# A minibinder against a 2Fe-2S ferredoxin-type domain

The surface covered by this binder consists of a short helix and the loops beside it, on a 2Fe-2S ferredoxin-type domain-containing protein from Alphaproteobacteria. The helix offers a hydrophobic patch bordered by acidic side chains. All structures and binding outcomes described here are computed rather than measured.

Target sequence: MVWIEFVTPSGDVRRVEASEGESLMQAAVRHQVEGIEAACGGSMSCGTCHAWISEPWSAALPQPEEGERSILDFGVHIRPQSRLTCQIQVSAALDGARIEVPPSQS

Starting binder, 94 residues: NPESDALLRAMVAAESDEYIGAFDAAERRGDPKGFARAQIEMMIQIYFMIKENGFDLERVIDQLRREFRGQSPAQQEFVDEMRRKVRRVLERNR

Predicted complex (target, then binder):
């Protein structure tokens, strides 16, 4: 089991239990984390699963592929640590990771 | 090419039908956040449609203008915004 800390737009901290093999988005939606809309259900077609991955976990992740970067380019509140959480698989390397949810997805 | 043109028109019409429904619903509710979200979603879909099929952006936009004829001013203005944003992303990621 992997523990993920989501910081919601309201400033609340949500510590959730995530399973290896699911995406960060799936964990957020299953635990009803505020601000992760996931309108496309993770098919990488909407960009509403956007979050900021805190260091040092952001640097440990593979760089986003071209498709993910392109979707992020249409989004709002984009930072260097912006990722689509549907594209990040939960793994032991993410245990204790802090994931910040932007103020809005649009 | 008549077959490629027919494919482009069919795919653009299908996407337009889906998102016009979402835009109309957002306008009826007075939901600017829902409208903005649908705009982003549609731009992403049109971007990948162009990339995956090798369509010409200007031809896709011309078809979108036809599909959005008769829609609200905000929806018609969005087609021009989409052209600018999708072109920029296509150029950056070529």
């Amino acid at each position: 089991m992997v523990w993920i800390e989501f910081v919601t737009p309201s400033g609340d901290v949500r510590r959730v239990e995530a399973s290896e093999g699911e995406s960060l988005m799936q964990a957020a939606v299953r635990h009803q984390v505020e601000g992760i809309e996931a309108a496309c259900g993770g098919s990488m077609s909407c960009g509403t699963c956007h979050a900021w991955i805190s260091e040092p976990w952001s640097a440990a992740l593979p760089q986003p592929e071209e498709g993910e970067r392109s979707i992020l380019d249409f989004g709002v509140h984009i930072r260097p640590q912006s990722r689509l959480t549907c594209q990040i698989q939960v793994s032991a390397a993410l245990d204790g990771a802090r994931i910040e949810v932007p103020p809005s997805q649009s | 090419n008549p077959e490629s043109d027919a494919l482009l028109r069919a795919m653009v019409a299908a996407e337009s039908d889906e998102y016009i429904g979402a835009f109309d619903a957002a306008e009826r509710r007075g939901d600017p956040k829902g409208f903005a979200r649908a705009q982003i979603e549609m731009m992403i879909q049109i971007y990948f449609m162009i990339k995956e099929n090798g369509f010409d952006l200007e031809r896709v936009i011309d078809q979108l203008r036809r599909e959005f004829r008769g829609q609200s001013p905000a929806q018609q203005e969005f087609v021009d915004e989409m052209r600018r944003k999708v072109r920029r992303v296509l150029e950056r990621n070529r």

Binder helix 2 lies across both parts of the site, with I44 reaching target loop residues S45 and C46 and target helix residues I71 and F74. Binder helix 4 meets target S70, D73 and F74. Each design is made from, and compared with, the best one so far, called the parent.

## Helix 2 across the site

The I44Y/K51R mutant should bind the target far less avidly than the parent. In the parent, I44 fills the hydrophobic centre and K51 forms a salt bridge with target E66. The mutant cannot be placed reliably, so its contacts are unknown. Since arginine keeps the charge, crowding by tyrosine is a plausible but unproven cause.

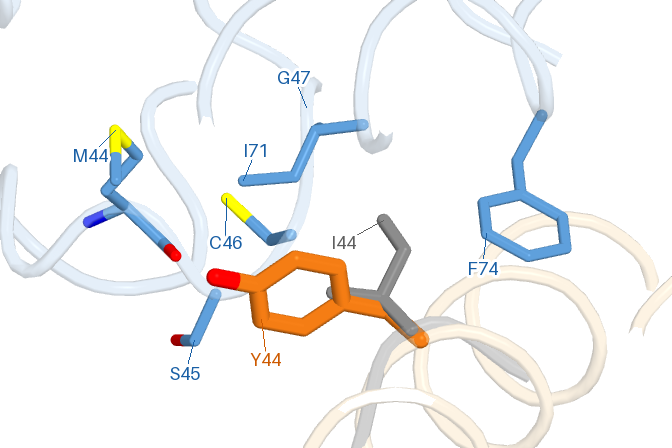
I44Y, laid onto the parent's pose near target S45, C46, I71 and F74, with the old side chain gray, the new one orange and target residues blue. Each close-up shows one of several predicted models, with close polar atoms joined by dashes; the text follows the consensus of the predictions, so the two can differ.

Here E41R, K51Y and K85R are examined. Predicted binding is diminished, and no clear binding mode emerges. The parent's E41 rests against target C46, while its K85 only grazes target F74. Tyrosine at binder position 51 cannot keep the salt bridge to target E66, which may contribute.

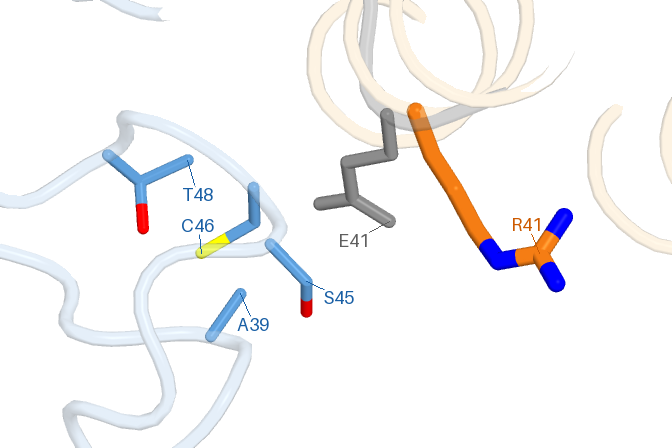
E41R beside target A39, S45, C46 and T48.

A36T, E41N and Y47L together make what is probably a far worse binder, with an uncertain position on the target. The parent's A36 just brushes target S106, but its Y47 hydrogen-bonds to target S70 and lies against target F74. Leucine has neither hydroxyl nor ring, and asparagine shortens the side chain facing target C46. Their effects cannot be separated.

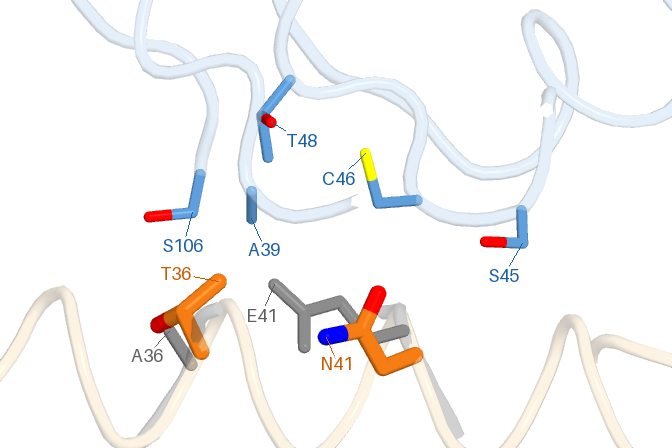
E41N and A36T, laid onto the parent's pose near target S45, C46 and S106.

## The loop backbone and the acidic rim

Carrying I40K, F68M and N93H, the design is probably a far stronger binder than the parent. Where binder I40 simply touched target S106, K40 hydrogen-bonds to the backbone of target G47 and Q105 and packs against the glycine. A flexible side chain ending in an amine suits exposed loop carbonyls.

At binder position 93, histidine trades asparagine's hydrogen bond with target S70 for one with target D73, and rests on target E66, R69 and S70. Binder R92 also gains packing against target D73, while position 68 makes no lasting target contact before or after. The new contacts plausibly explain the gain, though no mutation is isolated. All three are carried forward.

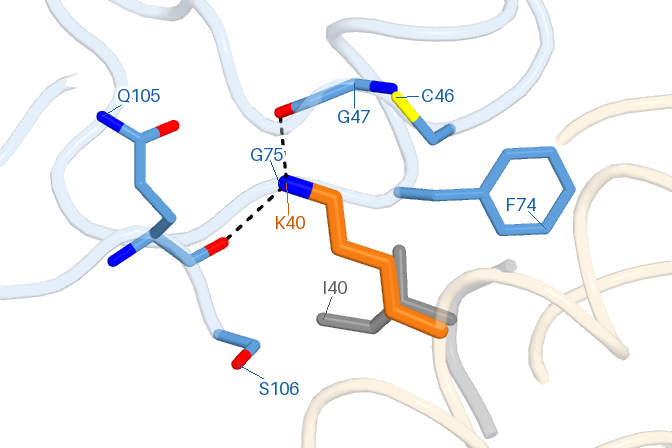
I40K among target C46, G47, Q105 and S106.

Taken as a set, R37Q, E41D and V86N may well make binding less tight than in the new parent. Binder Q37 loses arginine's salt bridge to target E37 and only skims the loops, and the shorter D41 scarcely reaches target C46. Binder N86 still meets target F74, but offers a polar amide to a hydrophobic ring. Binder I44 also loses contact with target C46, and binder Q45 loses a hydrogen bond to the backbone of target S45.

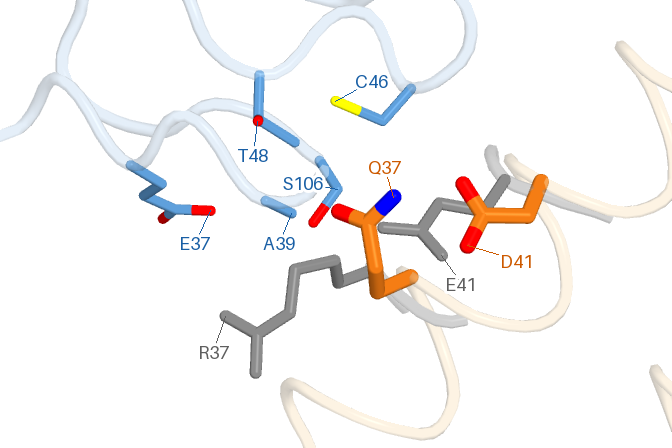
R37Q and E41D near target E37, C46 and T48.

## Around target F74

The M43Y/I44T mutant should bind far less avidly than the parent. Both original side chains lie against target F74, and the mutant has no dependable placement. Tyrosine may be too rigid to replace methionine, while threonine brings a smaller, more polar group to the hydrophobic centre.

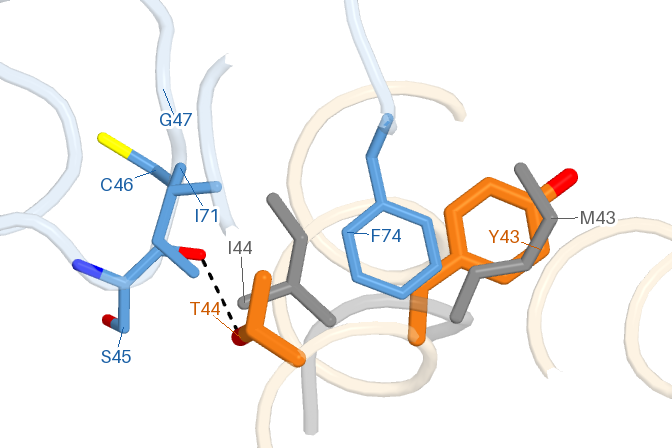
I44T and M43Y with target S45, C46, I71 and F74.

Here the mutations are M43I and Y47I. Computed binding is greatly diminished, and how this design would sit is unresolved. In the parent, M43 and Y47 both touch target F74. Isoleucine stays hydrophobic, but has less reach and cannot hydrogen-bond to target S70, suggesting that hydrophobicity alone is insufficient here.

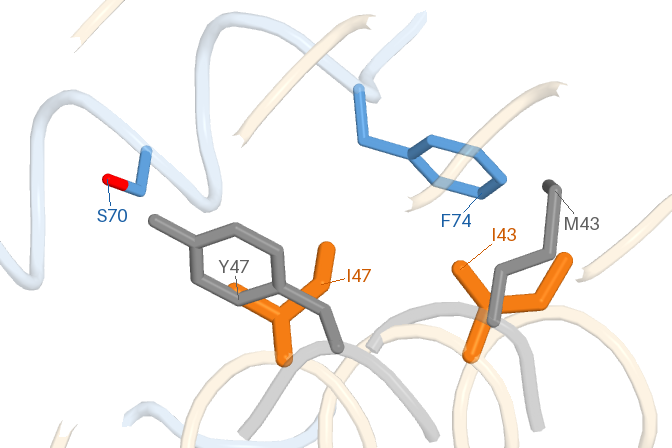
Y47I and M43I beside target S70 and F74.

## The contacts at target C46 and D73

Pairing E41Q with R92K gives what is probably a better binder. Binder Q41 touches target C46 as glutamate did, and binder K92 keeps arginine's packing and salt bridge with target D73. The hydrogen bond from binder Q45 to the target S45 backbone disappears, so the contacts do not explain the gain. Removing a negative charge near an acidic surface may help. Both mutations pass into the new parent.

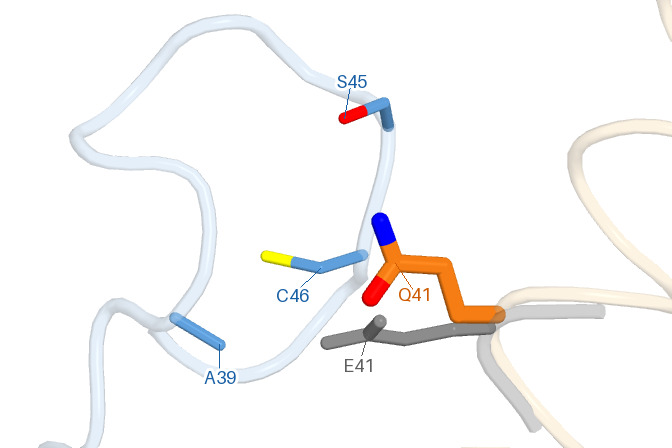
E41Q near target A39, S45 and C46.

Carrying D17A and Q41E, the design is probably a weaker binder than the parent. Binder position 17 has no steady contact with the target, and E41 still meets target C46. Binder Q45 regains its backbone hydrogen bond, while binder A36 loses the packing it has in the parent against target S106. The result fits a preference for glutamine at 41, although D17A could act indirectly.

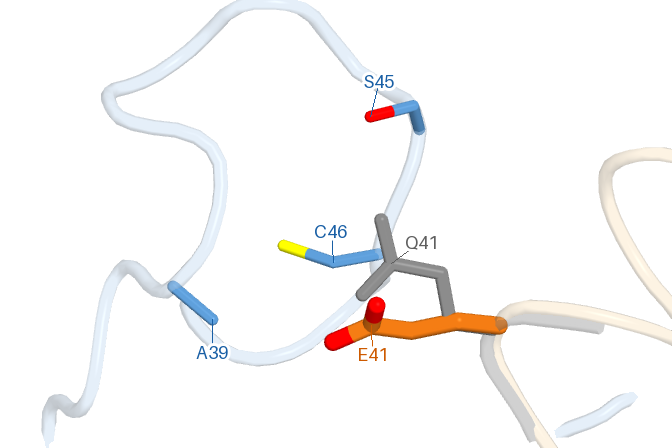
Q41E near target A39, S45 and C46.

## From the loop edge to the centre

Taken together, R37F and K85P may well loosen binding. Binder F37 lies against target A39, C46 and T48, but gives up the salt bridge to target E37, as glutamine did. Binder P85 still only grazes target F74, and proline may strain helix 4. Binder R88 gains a hydrogen bond to the target D73 backbone, while binder A36 and K40 lose their packing against target S106.

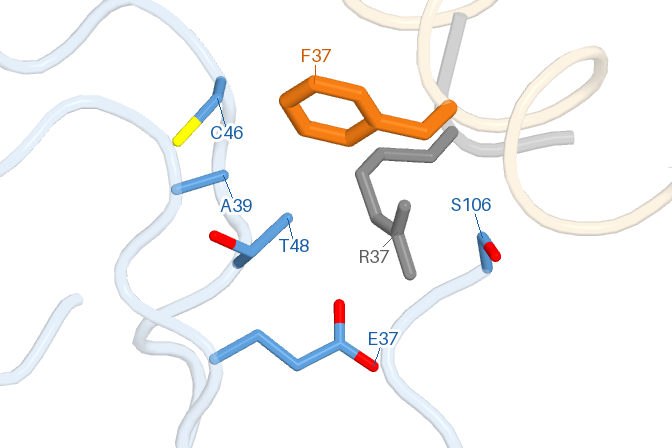
R37F among target E37, A39, C46 and T48.

The A36M/I44G/K85Y mutant should bind far less avidly than the parent, and yields no trustworthy arrangement on the target. Glycine removes the side chain spanning target C46, I71 and F74, and tends to destabilize helices. The other mutations add bulk near target S106 and F74 and may share the blame.

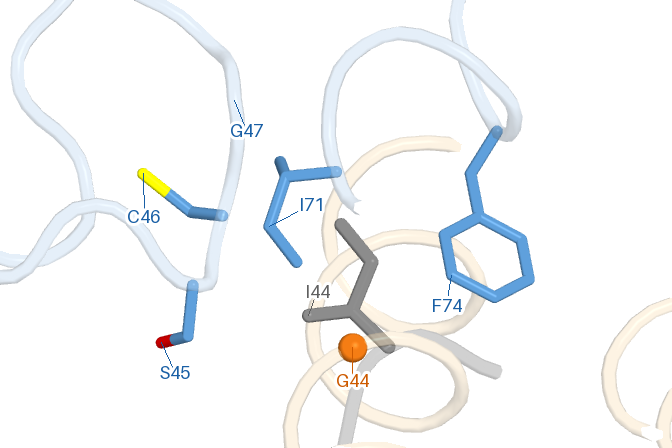
I44G with target S45, C46, I71 and F74.

Here G34A, Q41E and M43A are examined. Modelled binding is diminished, although the contacts show no clear reason. Binder position 34 remains out of steady contact, E41 touches target C46, and A43 still reaches target F74. The restored negative charge or alanine's smaller surface could be responsible.

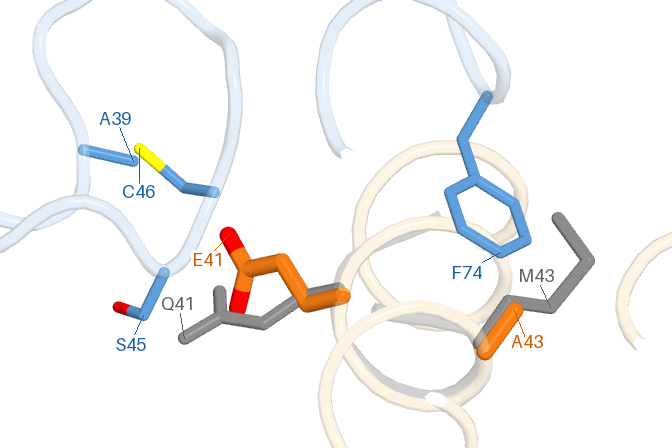
Q41E and M43A near target S45, C46 and F74.

Q41N with K85I probably makes a worse binder. The shorter binder N41 only brushes target S45 and C46, whereas I85 now packs against target F74. Binder Q45 recovers its backbone hydrogen bond, but binder F48 loses contact with target G67 and binder K51 loses its salt bridge to target E66. An amide at 41 may need glutamine's length to be useful.

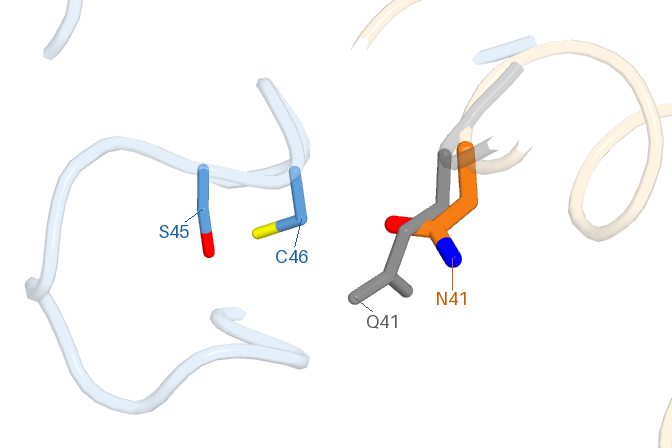
Q41N beside target S45 and C46.

Carrying K40R and I44A, the design is probably a far weaker binder than the parent. Binder R40 keeps the backbone hydrogen bonds to target G47 and Q105 and adds one to target C46. Binder R37 gains contact with target T48, though positions 36 and 40 no longer pack against target S106. Binder A44 reaches only target S45, giving up target C46, I71 and F74. The added polar contact apparently cannot make up for the lost packing.

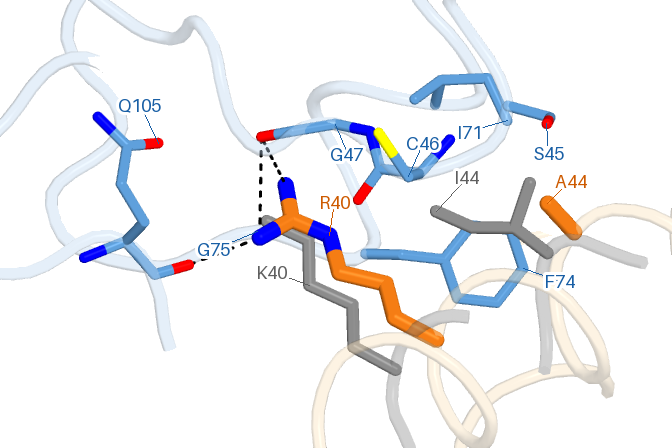
K40R and I44A among target C46, G47, I71, F74 and Q105.

## Along the target helix

Taken as a pair, R29A and K92R may well make binding less tight. Binder position 29 makes no lasting target contact, and R92 packs and pairs with target D73 just as lysine does. Binder Q45 regains its backbone hydrogen bond, and binder A36 loses its packing against target S106. Lysine seems preferable at 92, but its contacts do not show why, and R29A may contribute.

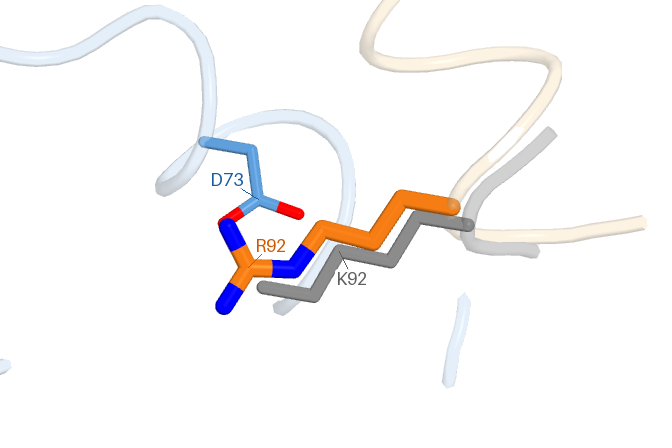
K92R beside target D73.

The F48S/V89F mutant should bind far less avidly than the parent, and its placement is in doubt. The parent's F48 covers target G67 and I71, and its V89 fits against target S70, D73 and F74. Serine may leave a gap at the first site, while phenylalanine may crowd the second.

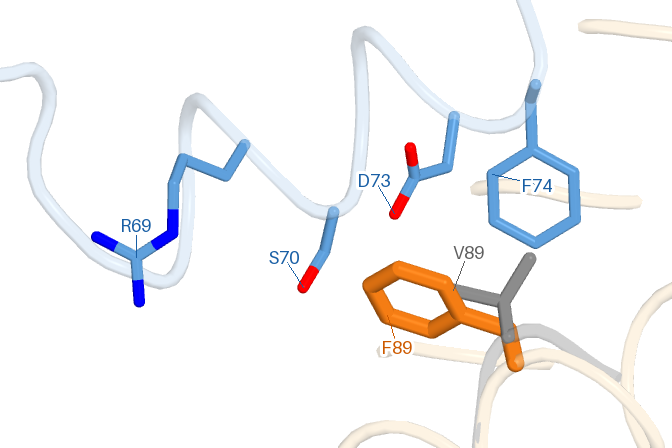
V89F, laid onto the parent's pose near target R69, S70, D73 and F74.

## The whole interface

The best design overall carries I40K, E41Q, F68M, R92K and N93H. It is predicted to bind far better than the starting design, and its interface is modelled with confidence.

Final sequence: NPESDALLRAMVAAESDEYIGAFDAAERRGDPKGFARAQKQMMIQIYFMIKENGFDLERVIDQLRREMRGQSPAQQEFVDEMRRKVRRVLEKHR

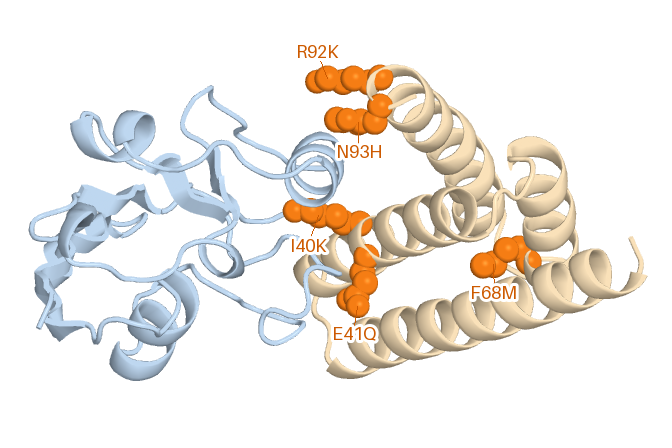
The final complex, with the target pale blue, the binder pale orange and side chains that differ from the start as orange spheres.

The predictions favor a closely fitted hydrophobic centre over target I71 and F74, formed by binder I44 with M43, Y47, F48, V86 and V89. Binder Y47 also supplies a hydroxyl for target S70. Every design replacing I44 or Y47 is predicted to bind far worse, although each carries other mutations too.

Toward the loops, they favor a long hydrogen-bond donor at binder position 40, such as lysine, for the backbone of target G47 and Q105, and neutral glutamine at 41 against target C46. At the acidic rim, they favor positive binder residues R37, K51 and K92 opposite target E37, E66 and D73 respectively, with binder H93 lying along the target helix and hydrogen-bonding to its D73.

The changes to avoid, on these predictions, are shrinking or enlarging the central side chains, charging or shortening position 41, and giving up the salt bridges at the rim.